Interface mutations in a minibinder against a bacterial RES domain-containing protein

The target is a bacterial RES domain-containing protein with the sequence: MTRVYRILRRPYAKRPLDGEGAYRFGGRWSSPGIRLAYTAEHLSLAIVEYFVHLDPDHPPMDLVVVMADIPDDVPRVSITPRQLPKNWRQVPAPPALAGIGNEFVRSGRRAIVVVPSVLAPTECNWLINPRHSAFEKIRVHPARAFQYDSRFFR

The starting design is an 88-residue minibinder: SLEEALERAKEQIAKAKEAAEAGNNEKQRRKAKKALHKFLDALGEFEEIVRELEEKGLVDRRVRRMMEEIDELIREANRVIKKFGIEI

In silico complex, binder last:
């Protein structure tokens, strides 16, 4: 059993792992049109990752954190840094990274691909295909209100 | 209202596009990112209203037309995101 974390705006908390954001806008590991839910294996990692993408002049006031429990029998594949292009930590992301997530979803073989985090590369993001049949085994807990400590914005 | 959210979304995409046309530098990237975040706010409001109308069976031709306008704005947002390498 592995617990993962995602920070969201409240309007999206009803279906927090449906991959709608990535479907619309893409992400580091997927192109627009691909449903993939991005989660972190630690709450602190989710906090840091969300923080670097927000507008610090107008931080959202309606954030929630969602936890999900992933049973060990949910099929997954892990990718290590050695399997990635040398520049995988580049900002903006090299296109090869989106190709990895796009192919992962297209193949449909596994429910989850576990990838290293750019910000904390000894830790991982768990990318979940919500259309995989094993998705039903994932337990999603009710969203809880989240607020950044004000010292983040000094 | 649905119309007000759509109008705000249009305004923010216009600002993001203006920044992209002005140049590919950190100043314009920040302007675009700020506009894109406000676009996401307006998009969230728009979609909440659409979901309510769908539940009530009140999505008519006019609402579907506005939904198509939102889809085009999302495509424009993605062009700006790609140009600046913004992660949202």
């Amino acid at each position: 059993m592995t617990r993962v974390y995602r920070i969201l705006r409240r309007p999206y908390a009803k279906r927090p792992l449906d991959g709608e954001g990535a479907y619309r806008f893409g992400g580091r590991w997927s192109s627009p049109g691909i449903r993939l839910a991005y989660t972190a294996e630690h709450l602190s990692l989710a906090i840091v990752e969300y923080f670097v993408h927000l507008d610090p002049d107008h931080p959202p006031m309606d954030l929630v954190v969602v936890m999900a429990d992933i049973p060990d029998d949910v099929p997954r594949v892990s990718i290590t840094p050695r399997q990635l292009p040398k520049n995988w930590r580049q900002v903006p992301a090299p296109p090869a990274l989106a190709g990895i997530g796009n192919e992962f979803v297209r193949s449909g073989r596994r429910a989850i691909v576990v990838v290293p985090s750019v910000l904390a590369p000894t830790e991982c993001n768990w990318l979940i295909n919500p259309r995989h049949s094993a998705f039903e085994k994932i337990r999603v807990h009710p969203a809880r209100a989240f607020q950044y400590d004000s010292r983040f914005f000094r | 209202s649905l119309e007000e959210a759509l109008e705000r979304a249009k305004e923010q995409i216009a600002k993001a596009k203006e920044a992209a046309e002005a140049g590919n530098n950190e100043k314009q990237r920040r302007k675009a990112k700020k506009a894109l975040h406000k676009f996401l706010d307006a998009l969230g409001e728009f979609e909440e209203i659409v979901r309510e109308l769908e539940e009530k069976g009140l999505v008519d031709r006019r609402v579907r037309r506005m939904m198509e306008e939102i889809d085009e704005l999302i495509r424009e947002a993605n062009r700006v995101i790609k140009k600046f390498g913004i992660e949202i």

All structures and effects on binding come from a structure prediction model and should be read as plausible estimates, not as measurements.

Trial 1 makes two mutations in the starting binder, Arg51→Asp in helix 2 and Ile81→Lys in helix 3. Arg51 only grazes target Pro11, while Ile81 rests against target Phe25. Predicted affinity rises, and this variant becomes the current lead. Lys81 hydrogen-bonds to the backbone of Phe25. Asp51 has no stable partner, but binder Glu55 gains a salt bridge to target Lys14. A more acidic helix 2 may suit this basic target loop, although the effects of the two mutations cannot be separated.

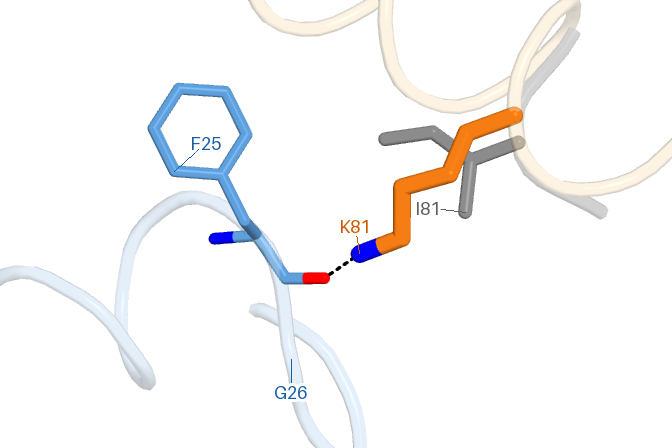
Binder Ile81→Lys beside target Phe25 and Gly26, with the old side chain in gray, the new one in orange and target residues in blue. Dashes in these pictures mark polar contacts in a single prediction; a bond that most other predictions lack is treated as absent in the text.

Trial 2 combines Lys34→Tyr in helix 2 with Ala77→Leu in helix 3. The original residues make only slight contact with target Asp55 and Phe25, respectively. The calculation disfavors the pair, and it is dropped. Tyr34 meets target His58 and Leu77 meets Phe25, but binder Phe39 and Asn78 lose their packing against Phe25. The leucine may be crowding a ring that is already well surrounded.

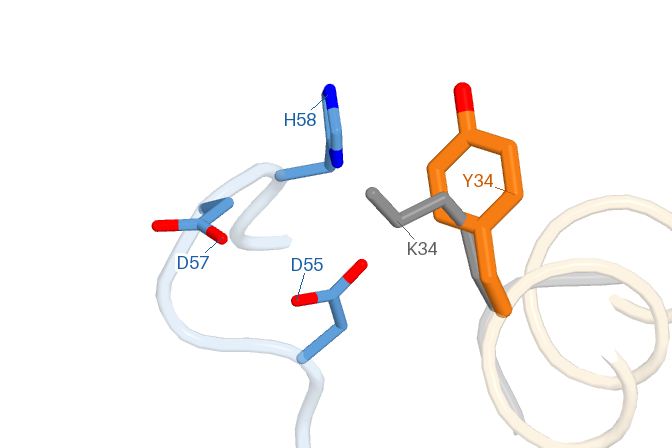
Binder Lys34→Tyr with target Asp55, Asp57 and His58.

Trial 3 tests Gly44→Trp in helix 2, where the glycine scarcely reaches target Pro11 and Tyr12. Predicted affinity is lower than for the current lead, so glycine stays. The tryptophan lies against both target residues, but binder Glu48 loses contact with Pro11, suggesting that the indole is too bulky to fit without displacing its neighbors.

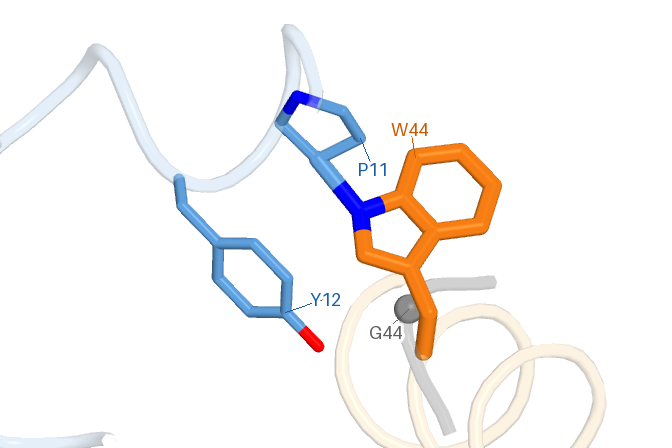
Binder Gly44→Trp with target Pro11 and Tyr12.

Trial 4 pairs Lys34→Tyr with Glu48→Phe, both in helix 2. Lys34 brushes target Asp55, and Glu48 sits against target Pro11. Predicted affinity falls sharply, and neither mutation is kept. Tyr34 again reaches target His58, Phe48 finds no lasting contact, and binder His37 comes away from target Leu54 and Asp55. These losses appear to outweigh a new hydrogen bond from the binder's Leu40 backbone to target Tyr12 and a salt bridge from binder Asp51 to target Arg15.

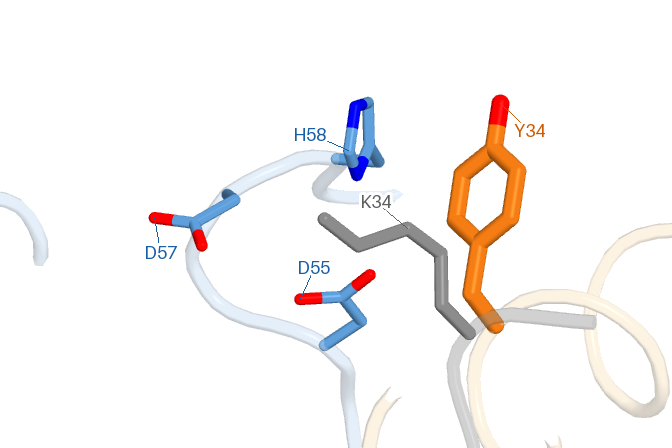
Binder Lys34→Tyr near target Asp55, Asp57 and His58.

Trial 5 introduces Leu43→Phe in helix 2, replacing a side chain that leans on target Phe25. Predicted affinity is lower, and the leucine is retained. Phe43 touches target Tyr12, Arg24 and Phe25, and the binder's Leu40 backbone gains a hydrogen bond to Tyr12. The added contacts do not explain the decline, though a rigid ring may fit this space less comfortably than leucine.

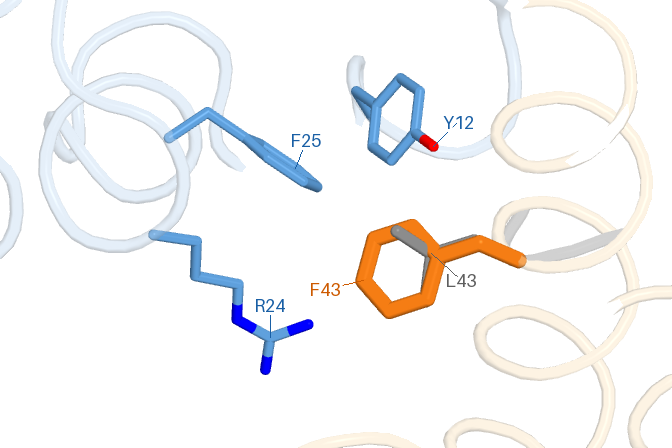
Binder Leu43→Phe with target Tyr12, Arg24 and Phe25.

Trial 6 joins Lys34→Met to Glu87→Phe in the binder's C-terminal loop. Lys34 lightly touches target Asp55, whereas Glu87 forms a salt bridge with target Arg28 and holds target His53 through packing and a backbone hydrogen bond. The calculation strongly disfavors the pair, which is discarded. Met34 remains peripheral, and Phe87 lies against target Gly27 and His53 without either polar interaction. Those losses may contribute, but neither mutation is tested alone.

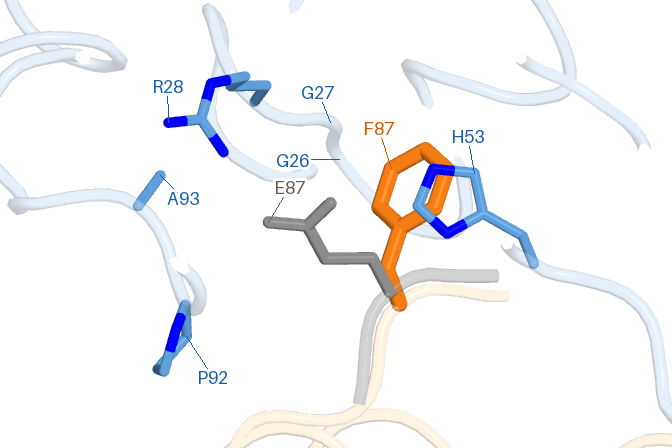
Binder Glu87→Phe with target Gly27, Arg28, His53 and nearby residues.

Trial 7 makes the single mutation Glu87→Trp, again replacing the partner of target Arg28 and His53. Predicted affinity is essentially unchanged, and the current lead stands. Trp87 contacts target Gly27 and His53, and its broad ring may compensate for the missing polar interactions. Loss of the salt bridge alone is therefore unlikely to explain trial 6.

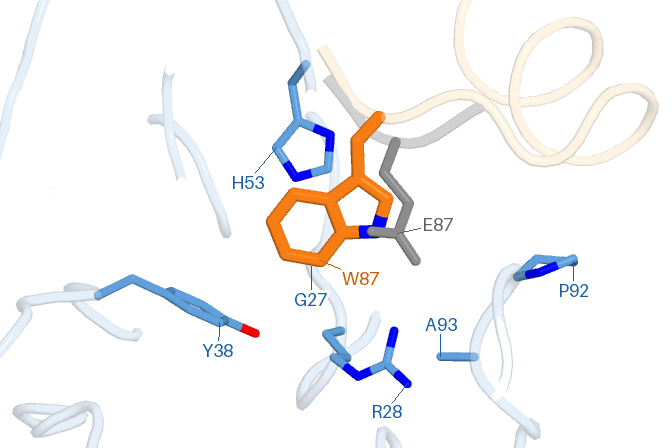
Binder Glu87→Trp with target Gly27, Arg28, Tyr38, His53, Pro92 and Ala93.

In trial 8, Leu43→Glu puts a charge where the leucine meets target Phe25. Predicted affinity falls, and the mutation is set aside. Glu43 hydrogen-bonds to target Tyr12 and pairs with target Arg24, while binder Lys34 gains a salt bridge to target Asp55. The contact between position 43 and Phe25 is lost, however, and the polar gains probably do not repay that loss and the cost of partly burying a carboxylate.

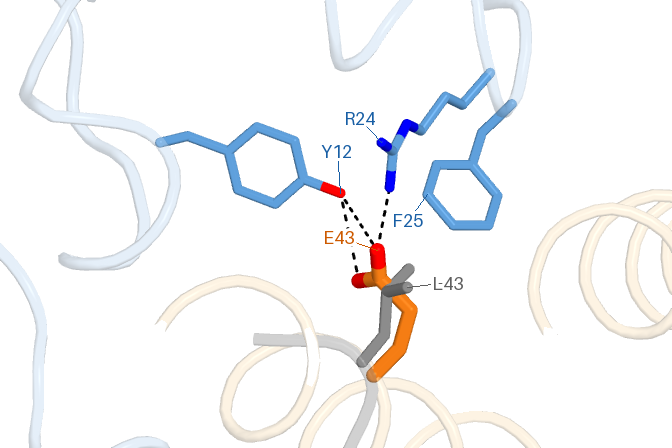
Binder Leu43→Glu with target Tyr12, Arg24 and Phe25.

Trial 9 examines Lys34→Arg, at a position with only a glancing contact to target Asp55. The calculation shows no clear preference, so lysine remains. Arg34 reaches target His58, a contact that seems to add little.

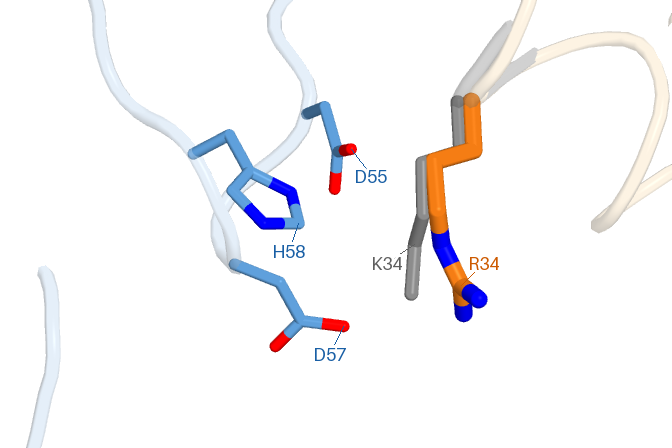
Binder Lys34→Arg with target Asp55, Asp57 and His58.

Trial 10 tests His37→Phe in helix 2. The histidine hydrogen-bonds to the backbone of target His53 and nestles against target Leu54 and Asp55. The variant has lower predicted affinity and is not adopted. Phe37 touches all three residues, but its ring cannot form the hydrogen bond, which is the likely cause.

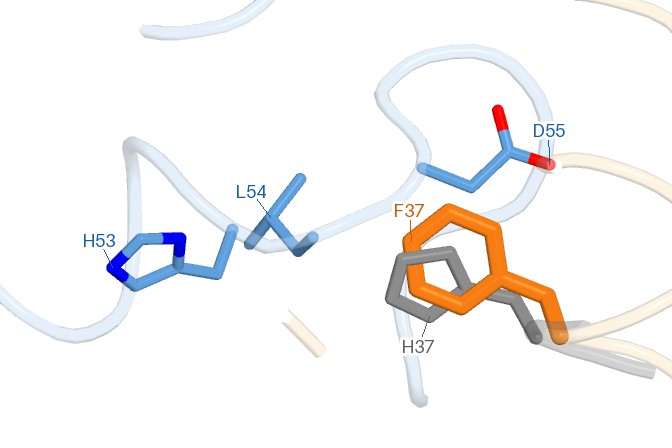
Binder His37→Phe with target His53, Leu54 and Asp55.

Trial 11 combines Ala77→Met with Glu87→Phe. Ala77 sits at the fringe of target Phe25, and Glu87 engages target Arg28 and His53. Predicted affinity is much lower, and both mutations are dropped. Met77 presses on Phe25 while binder Phe39 loses that contact, as happens in the Leu77 variant. Phe87 touches target Gly27 and His53 and keeps the backbone hydrogen bond, but not the salt bridge. Crowding around Phe25 may play a part, although the share of each mutation is unresolved.

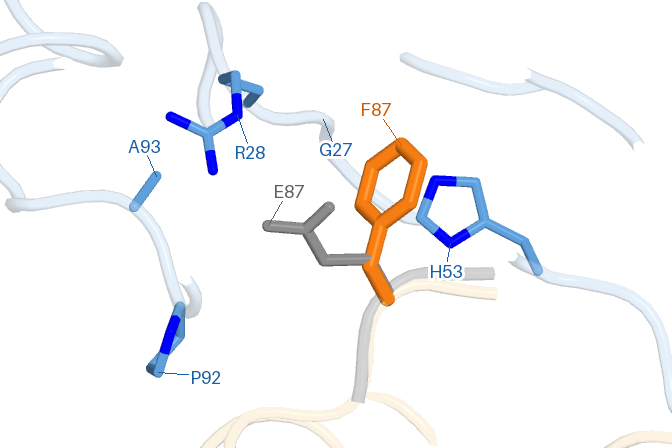
Binder Glu87→Phe with target Gly27, Arg28, His53, Pro92 and Ala93.

Trial 12 pairs Gly44→Ala with Ile88→Phe at the binder's C terminus. Gly44 makes marginal contact with target Pro11 and Tyr12, and Ile88 rests on target Phe25. The calculation favors the pair, and both mutations enter the current lead. Ala44 and binder Glu47 now pack against Tyr12, while Phe88 maintains the contact with Phe25. The methyl group may fill a small gap and stabilize the helix, and the aromatic ring may suit Phe25, so either could account for the gain.

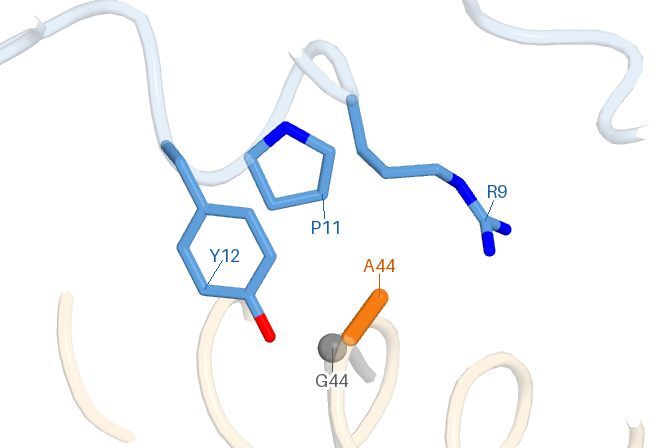
Binder Gly44→Ala with target Arg9, Pro11 and Tyr12.

Trial 13 shortens a helix 2 side chain with Glu47→Asp. The glutamate lies against target Tyr12 and forms a salt bridge with target Arg24. Predicted affinity is higher, and the mutation is carried forward. Asp47 preserves both interactions and adds a hydrogen bond to Tyr12, probably because the shorter chain places its carboxylate where it can serve both partners.

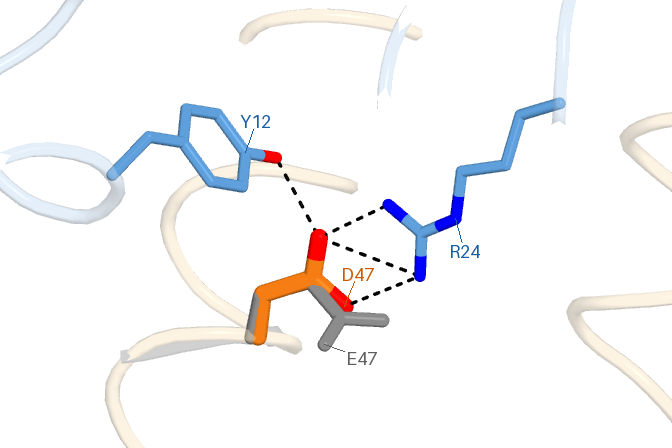
Binder Glu47→Asp with target Tyr12 and Arg24.

Trial 14 introduces Lys81→Arg and Glu87→Asn. In the current lead, Lys81 hydrogen-bonds to the backbone of target Phe25, and Glu87 contacts target Arg28, His53 and the Ala93 backbone. Predicted affinity stays about level, and neither mutation is kept. Arg81 makes the same hydrogen bond as lysine, while Asn87 retains only the packing against His53. Binder Lys33 gains a contact with target Asp55, and binder Lys34 loses a salt bridge to target Asp57. The lost polar interactions may be worth little because water competes for them.

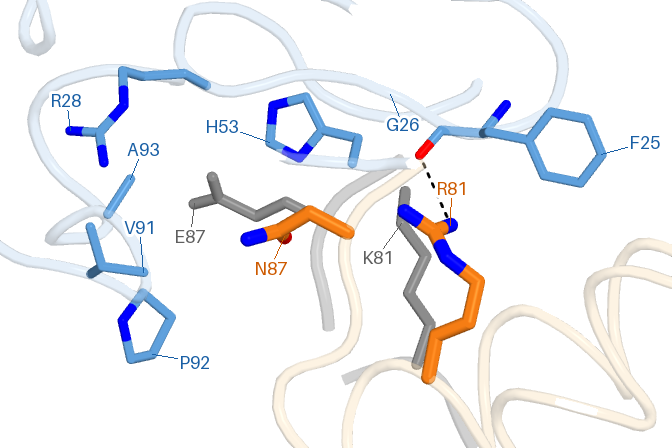
Binder Lys81→Arg and Glu87→Asn with target Phe25, Arg28, His53, Ala93 and nearby residues.

Trial 15 tests Leu43→Arg, where the leucine now contacts both target Arg24 and Phe25. The mutation is disfavored by the calculation and is left out. Arg43 still touches Phe25 but brings a positive charge close to Arg24. That target residue pairs with binder Asp71 in place of Asp47, and the salt bridge between binder Asp51 and target Arg15 also disappears. Charge repulsion plausibly drives this rearrangement.

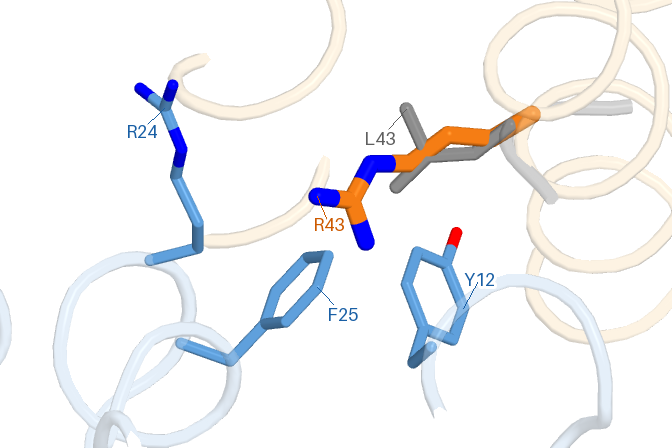
Binder Leu43→Arg with target Tyr12, Arg24 and Phe25.

Trial 16 lengthens a helix 2 side chain with Asp41→Glu. The aspartate forms a salt bridge with target Arg9 and a hydrogen bond with target His58. Predicted affinity hardly moves, so the current lead is retained. Glu41 keeps the salt bridge but not the hydrogen bond, and binder Glu87 loses its packing against target His53. The charge pairing seems to matter more here than side-chain length.

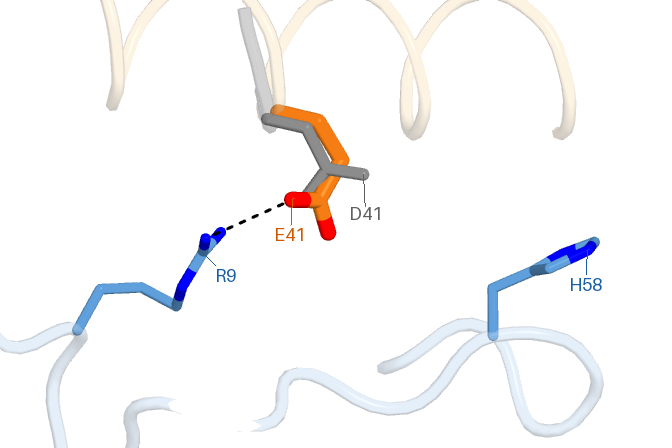
Binder Asp41→Glu with target Arg9 and His58.

The best design overall is the one from trial 13, which carries Gly44→Ala, Glu47→Asp, Arg51→Asp, Ile81→Lys and Ile88→Phe. Its predicted affinity is far higher than that of the starting design, and its interface is modelled with confidence.

Its sequence is: SLEEALERAKEQIAKAKEAAEAGNNEKQRRKAKKALHKFLDALAEFDEIVDELEEKGLVDRRVRRMMEEIDELIREANRVKKKFGIEF

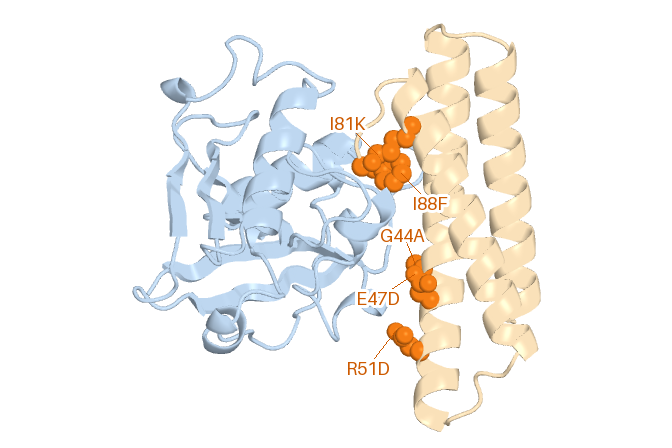
The whole final complex, with the target in pale blue, the binder in pale orange and the side chains that differ from the start as orange spheres.

The predictions favor a binder that surrounds target Phe25 with hydrophobic side chains, here Phe39, Leu40, Leu43, Ile74 and Phe88. Next to this cluster, binder Asn78 and Lys81 hydrogen-bond to the target backbone at Arg24 and Phe25. Leucine is preferred at binder position 43 over the aromatic, acidic and basic alternatives tried. Target Tyr12 is best met by a small residue at binder position 44 and by aspartate at 47, which also pairs with target Arg24. At binder position 37, histidine offers both packing and a hydrogen bond to the backbone of target His53.

Around this core, the favored design sets acidic binder residues against basic target residues: Asp41 with Arg9, Asp51 with Arg15, Glu55 with Lys14 and Glu87 with Arg28. The binder tolerates arginine at 34, glutamate at 41 and tryptophan at 87 with no predicted gain. The calculation argues against tryptophan at 44 and phenylalanine at 37. It also disfavors variants with tyrosine or methionine at 34, larger residues at 77, or phenylalanine at 48 or 87, although these appear only in pairs. Across the series, added contacts tend not to raise predicted affinity when they displace existing ones.